A tyrosine near the end of a helix marked the binding site on acetylglutamate kinase, beside a largely nonpolar stretch of the enzyme's N-terminal helical region. The starting minibinder, 68 residues long, lay across this surface with its first two helices.

Target sequence: MRIDTVNVLLEALPYIKEFYGKTFVIKFGGSAMKQENAKKAFIQDIILLKYTGIKPIIVHGGGPAISQMMKDLGIEPVFKNGHRVTDEKTMEIVEMVLVGKINKEIVMNLNLHGGRAVGICGKDSKLIVAEKETKHGDIGYVGKVKKVNPEILHALIENDYIPVIAPVGIGEDGHSYNINADTAAAEIAKSLMAEKLILLTDVDGVLKDGKLISTLTPDEAEELIRDGTVTGGMIPKVECAVSAVRGGVGAVHIINGGLEHAILLEIFSRKGIGTMIKELEG

Starting binder: MTPAERYGKGVVSLLRAGEISDQEAAEHLAELIAARYDPDVTDEEFEAFVEDFRASAREKYPDHPEFR

Co-folded model of the target and the binder:
């Protein structure tokens, strides 16, 4: 109903005014990518951000699609400490799925719905320079971010394109590297001094005693890791978020991407639906 | 930018400059969004809608770059 939409926008206007002209880096994956209604709502939310003068940049994952393609080709996926062991053959599949299949599916959907999306990866213009990750032993062509060269992103957003970034990096050794999508998104956000980094996840956010924590400082977030409140796969995600905020990103939002319109519910409301990590204004 | 993006950006720019009220901005953005996501509106009809919105804004704010 148009009257109901007006009332929703009246509540959102303070945030729309605040974020006009600002850059949001959004990590798209997990439940948001798997659930059709959430995926459709995600596309709509990105277009709405553009209409209000915000500059969205999308970084995506694709782990389940990679595993499915490997199985279709008769190759068993191997994981070590949660990381895909990525030999040369596996890296070839990773690149084709992320850069070709997932990336262009997102680009297609945005462009069919009024966007001007351009799909790239970390190899394009050396956007993400990678080096081999060694802290988990030899897990093949899994990389860590050595450097982000954001010039191609500035060129795209200044010309009103929506960059859609597959997390494949370029190694100085001439190899392609599989990079964790949360890490890639955080490093990109830091290099741009983005206003927001939004991590669409499978969980509601940071929980303490079963209750969602709406807002944390970086120091509070680190304490929740140290005292055991943040566990498992949330540890590296919270560490990424803290690093991004300390590196100049305005705030990091960890939200449940399976909720329809999760971005709008978090960003354009006072309470939100997830966990925001931000420095206190002082 | 697409004409829809220019219109939406122009409305928010006027709002931030105090040239239109919160109520006016919300109404303009709601009309744009409703037209964008109306399943009965073709892409061609949407583009005509946006041009009507921009023409009205151009009449009121002829020097605003986003409505030209």

All structures were computed, and every effect reported here rests on a prediction about the interface, not on a measurement. Each design was made from, and compared with, the best one so far, called the baseline. Replaced positions always belong to the binder.

The first design replaced K with F at position 9, in helix 1. The lysine had rested on target Y20 and formed a backbone-to-backbone hydrogen bond with target Y51. This variant was predicted to be less able to bind. The phenylalanine kept the hydrogen bond and lay against target Y51, T52 and G53 but left Y20, suggesting that a rigid ring suited this spot less than a flexible, charged chain.

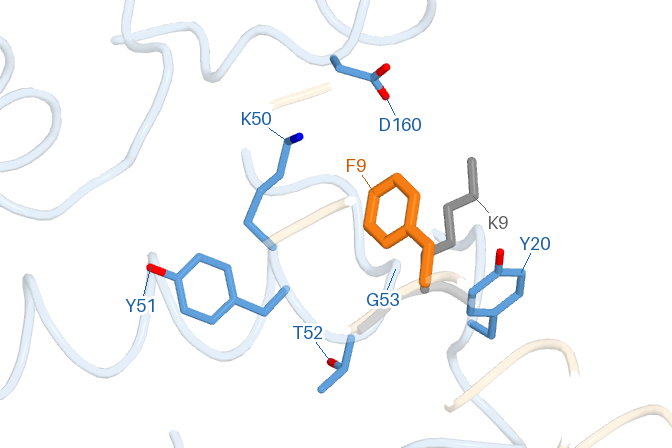
K to F at position 9 near target Y20, Y51, T52 and G53, with the old side chain gray, the new one orange and target residues blue. Dashes in these pictures mark polar contacts in a single prediction; only those that persist from model to model count as bonds in the text.

The next design combined L to A at position 15, in helix 1, with Y to F at loop position 61. The leucine had touched target L13 and K17, while the tyrosine had no persistent target contact. Next to the baseline, the variant bound better in the model, and both replacements were carried forward. The alanine only grazed L13 and K17, and F61 stayed off the interface. Binder V12 now reached target K17, L29 reached T52, and R36 reached H113. A smaller side chain may have let the helices settle differently, although neither replacement was tested alone.

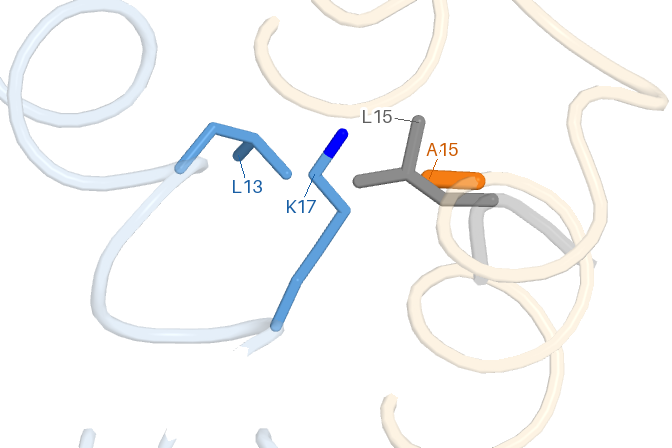
L to A at position 15 beside target L13 and K17.

M to P at position 1 was then paired with V to E at position 12. The methionine had leaned on target D160, and the valine, in helix 1, sat among target I16, K17, Y20 and T52. The pair appeared to impair modeled binding severely. No reliable arrangement of the complex emerged. Burying a carboxylate in the valine's largely nonpolar niche was a plausible cause, though the proline may have contributed.

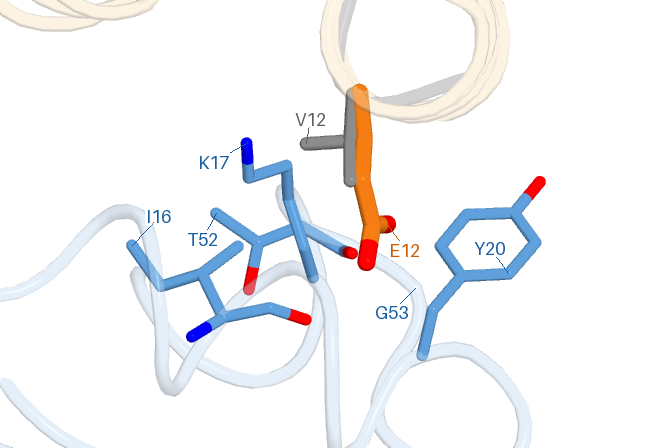
V to E at position 12 among target I16, K17, Y20 and T52.

In helix 2, A to F at position 26 accompanied L to Y at position 29. The alanine had fitted against target L9 and L10, and the leucine against T52. Together they greatly weakened predicted binding. The model could not place the binder with confidence, perhaps because the aromatic rings needed more room than this closely fitted face offered.

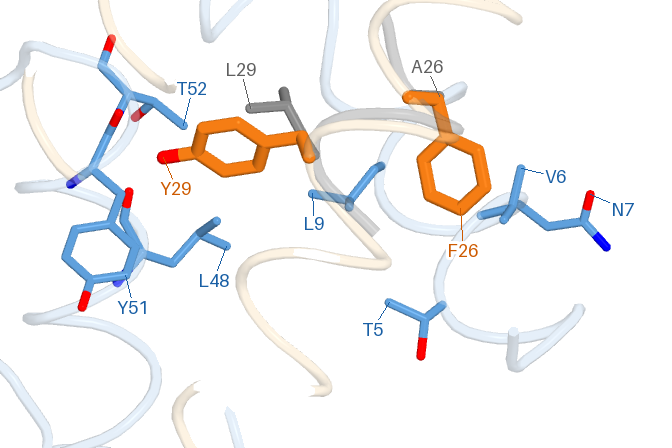
A to F at position 26 and L to Y at position 29 near target V6, L9, L48 and T52.

Another design introduced E to R at position 5, D to S at 22, L to R at 29 and L to A at 32. Binder E5 had formed a salt bridge with target K50, and D22 one with K17 while also touching L13. The leucines had met target T52 and Y51, respectively. After these replacements, the binder was expected to hold on far more loosely than the baseline. Its placement became uncertain. Both acidic partners of the target lysines were gone and a charge had entered the nonpolar face, any of which could have mattered.

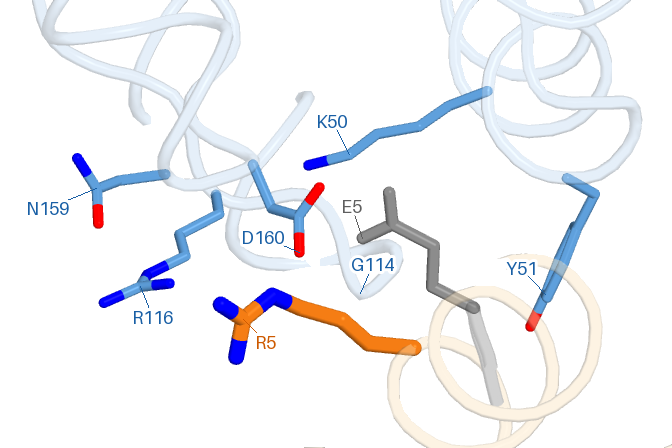
E to R at position 5 near target K50, Y51 and D160.

A to E at position 4 came with V to Q at position 12, both in helix 1. The alanine had rested on target Y51, and the valine in its niche by I16 and Y20. The variant was computed to be much less able to bind. No dependable binding mode was found. Glutamine is uncharged, so polarity or length alone may have been unwelcome at position 12, but the glutamate beside Y51 was also a candidate.

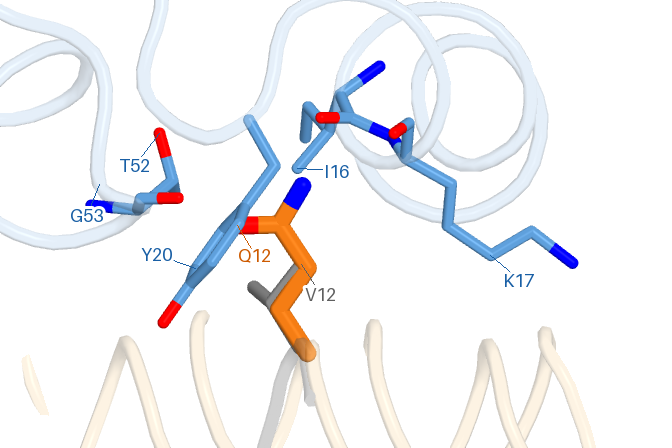
V to Q at position 12 among target I16, K17, Y20 and T52.

The following design made A to T at position 4 and A to S at position 15. These alanines had respectively touched target Y51 and brushed L13 and K17. Against the baseline, predicted binding was far worse. Both new residues kept the old contacts, but binder I33 traded target L48 for L9, and R36 slipped off Y51 and H113. Threonine and serine favor helices less than alanine does, which may have mattered, yet the contacts did not explain so large a drop.

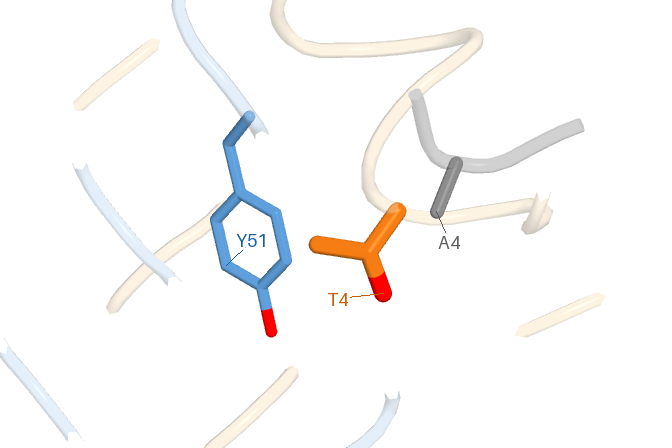
A to T at position 4 beside target Y51.

M to N at position 1 was combined with K to Y at 9, V to S at 12 and D to F at 22. The methionine had touched target D160, the lysine Y20, Y51 and G53, the valine its niche, and the aspartate L13 and K17. In the model, this combination sharply impaired binding. The binder had no well-defined position. Serine probably underfilled the niche, and phenylalanine could not pair with K17, but the effects were inseparable.

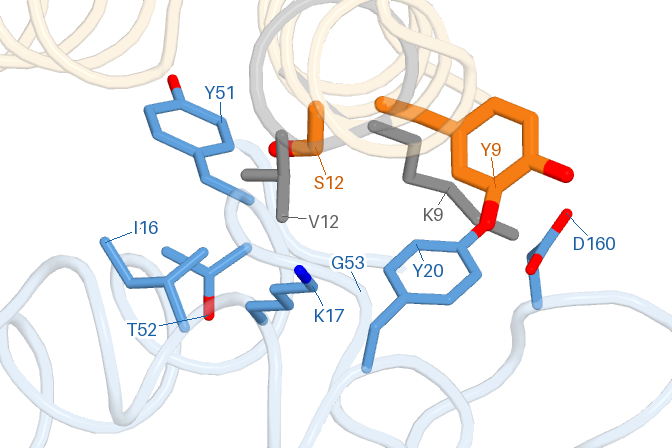
K to Y at position 9 and V to S at position 12 near target I16, Y20, Y51 and T52.

Helix 2 next received A to I at position 30 and R to K at position 36. The alanine had faced target M1, T5 and V6, and the arginine had lain along Y51, H113 and G114. The pair reduced predicted binding. The isoleucine added a contact with target L9, while the lysine made only a hydrogen bond to the H113 backbone. Binder T2 and L29 also lost their contacts. Extra bulk at position 30 or loss of the broad guanidinium group may have unsettled the fit.

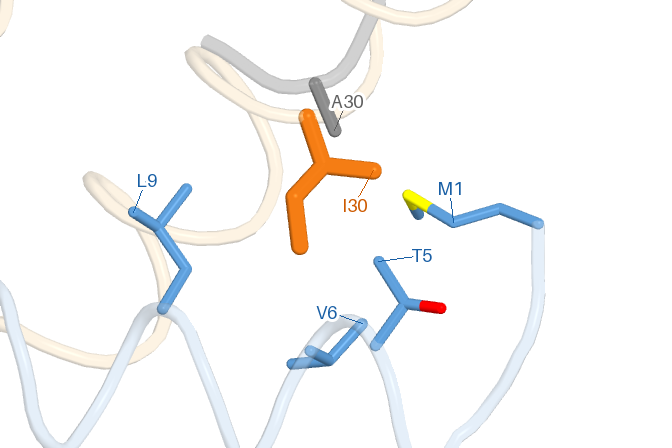
A to I at position 30 against target M1, T5, V6 and L9.

E to L at position 19 altered a loop residue with no lasting target contact. After this replacement, the binder was predicted to hold on more tightly, and the design became the baseline. The leucine also stayed clear of the target. Elsewhere, binder K9 gained a salt bridge to target D160, and binder S13 and R36 gained hydrogen bonds to target Y20 and Y51, respectively. The benefit was presumably indirect, perhaps through the loop that sets the angle between the helices.

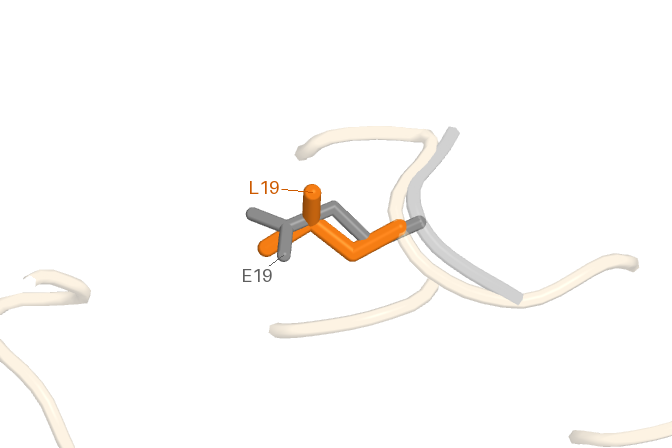
E to L at position 19, with no target residue close enough to be drawn.

R to F at position 16 was tried with A to S at position 30. The arginine, in helix 1, had lain against target K17 and Y20 and hydrogen-bonded to the K17 backbone, while the alanine touched V6. The variant was expected to be far less able to bind. The serine still met V6, but the phenylalanine retained only the packing against K17, and binder S13 lost its bond to Y20. The ring's inability to donate a hydrogen bond was a likely factor, although the serine could not be excluded.

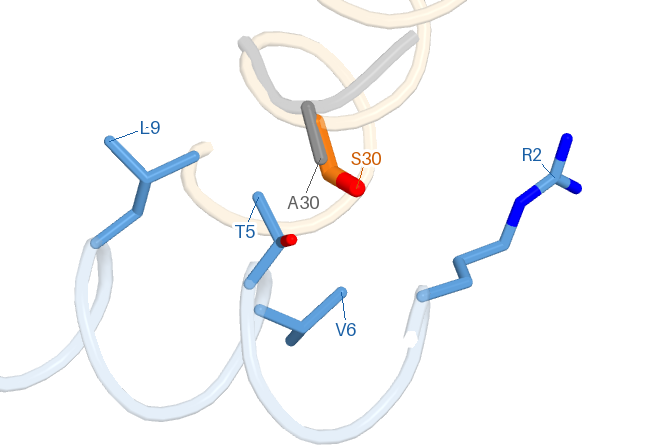
A to S at position 30 near target R2, T5, V6 and L9.

A further design carried T to A at position 2, K to R at 9, A to G at 25 and A to V at 34. The threonine had touched target R116, and the lysine Y20, Y51, G53 and D160. Binder A25 had rested on target L13, and A34 had grazed R2. Relative to the baseline, computed binding was much worse. The binder shifted, and none of the new residues kept a stable target contact. Arginine may have fitted the lysine's site poorly despite its matching charge, or glycine may have loosened helix 2.

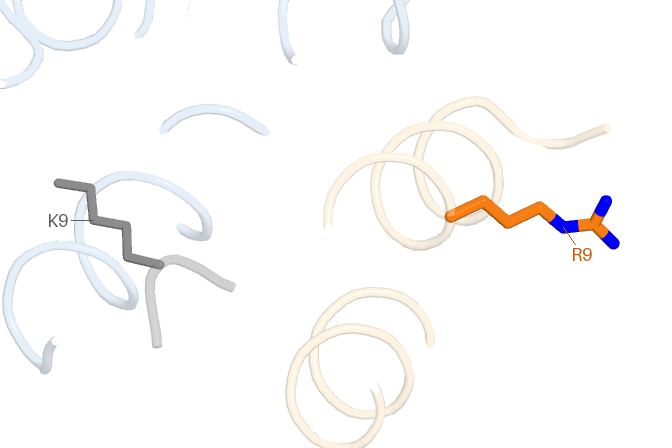
K to R at position 9, with no target residue close enough to be drawn.

A to V at position 35, in helix 2, was joined by D to S at loop position 40. Neither original residue had consistently touched the target. Modeled binding appeared essentially unaffected, and the baseline was retained. The new side chains also stayed off the interface, which may explain the tolerance, although a few contacts elsewhere changed.

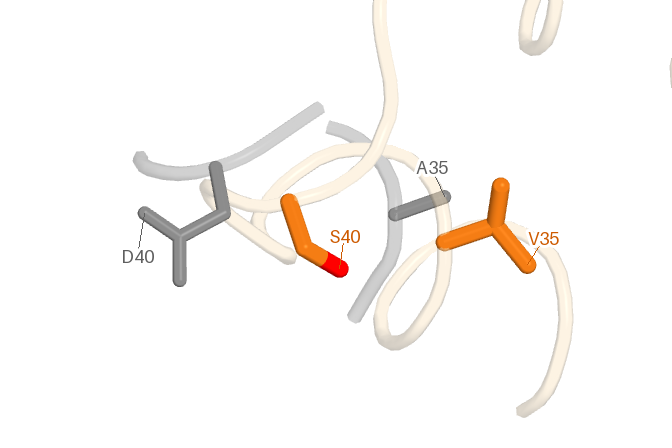
A to V at position 35 and D to S at position 40, with no target residue close enough to be drawn.

A to V at position 35 recurred with G to L at 10 (helix 1), R to F at 54 (helix 3) and H to F at 64 (a loop). None of the old residues had a regular target contact. The set improved predicted binding and was carried forward whole. The new residues likewise made no steady contact, while binder E5 moved from target Y51 toward D160 and R36 stopped packing on Y51. These changes did not explain the gain. Better packing within the binder was one possibility, as was a firmer helix without the glycine.

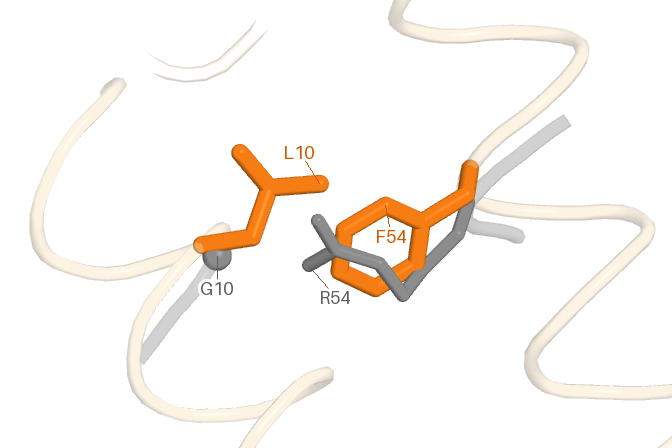
G to L at position 10 and R to F at position 54, with no target residue close enough to be drawn.

The next design made E to G at position 5, K to R at 9, R to E at 16 and Q to S at 23. Binder E5 and K9 had formed salt bridges with target K50 and D160, respectively. R16 had bonded to the target K17 backbone, and Q23 had skimmed V6 and L10. Afterward, the predicted hold was far looser than the baseline's. No credible docked arrangement remained, plausibly because several polar anchors along helix 1 were disturbed at once.

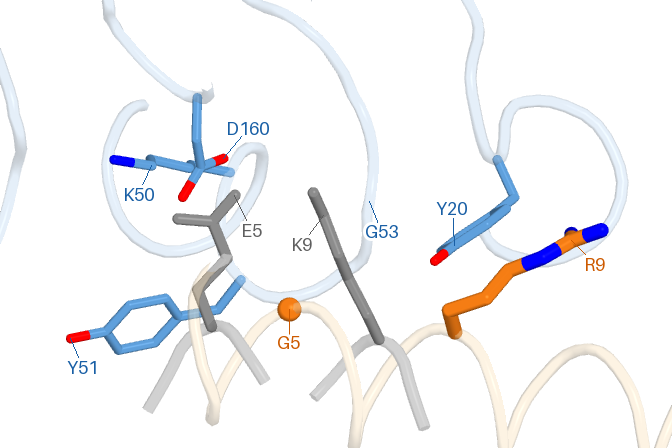
K to R at position 9 and E to G at position 5 near target Y20, K50, Y51 and D160.

E to R at position 5 was also combined with A to Y at 15, R to Y at 16 and Y to F at 37. The glutamate had paired with target K50, the alanine had touched K17, and the arginine K17 and Y20. The tyrosine had lightly met target I47, Y51 and H113. The variant was modeled as much less able to bind. The prediction settled on no clear placement. Repulsion from K50 and crowding near K17 were both reasonable explanations.

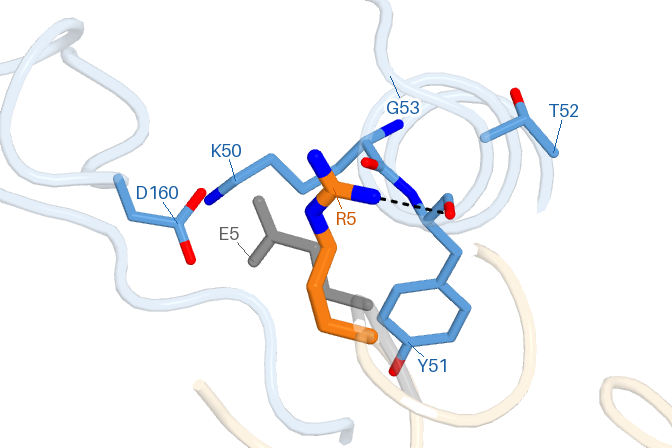
E to R at position 5 near target K50, Y51, T52 and D160.

A to V at position 4 was made with S to D at 13, Q to H at 23 and L to T at 29. The alanine had rested on target Y51, and the serine had hydrogen-bonded to Y20. The glutamine had lightly touched target V6 and L10, and the leucine L9, L13, I16 and T52. Next to the baseline, this variant was predicted to bind far worse. Its position on the target was unresolved. A shorter, polar residue at 29 may have left the nonpolar patch poorly covered, but no replacement was isolated.

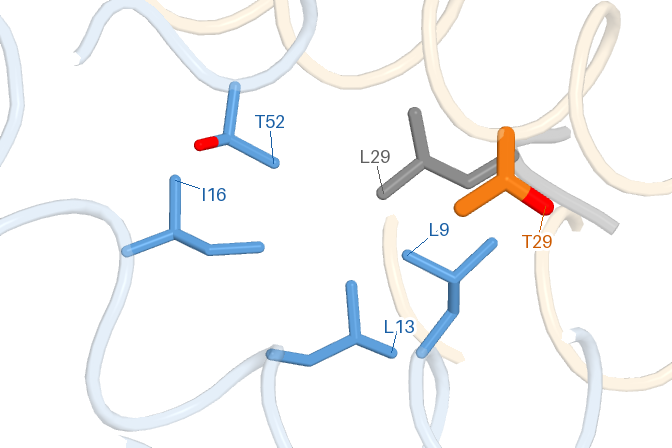
L to T at position 29 near target L9, L13, I16 and T52.

The best design overall carried L10, A15, L19, V35, F54, F61 and F64. It was predicted to bind far better than the starting binder, with a confidently modeled interface.

Final binder: MTPAERYGKLVVSLARAGLISDQEAAEHLAELIAVRYDPDVTDEEFEAFVEDFFASAREKFPDFPEFR

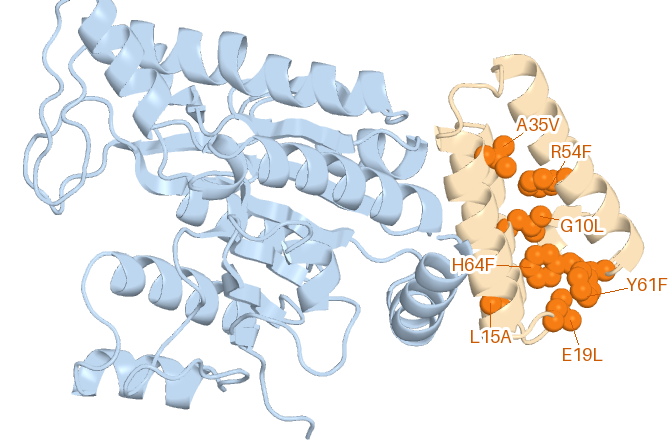
The final complex, with the target pale blue, the binder pale orange and side chains that differ from the start as orange spheres.

For this target, the predictions favored a close-fitting nonpolar center bordered by polar anchors. Binder V12 occupied the niche formed by target I16, K17, Y20 and T52. Small alanines at binder positions 4, 15, 25, 26 and 30 lay against target Y51, K17 and the surface from T5 to L13, and leucine was retained at 29. Around them, binder E5, D22 and E31 paired with target K50, K17 and R2. Binder K9 paired with target D160 and bonded to the Y51 backbone, S13 bonded to Y20, and R16 to the K17 backbone.

The predictions disfavored phenylalanine at position 9, as well as designs with polar residues at 12 or 29, larger residues at 4, 26 or 30, or replacements at 5, 9 or 16. Most of these came in combinations, so the individual assignments remained inferences. The predicted gains came from keeping the anchors intact while making nonpolar replacements at the edge of the interface or away from it.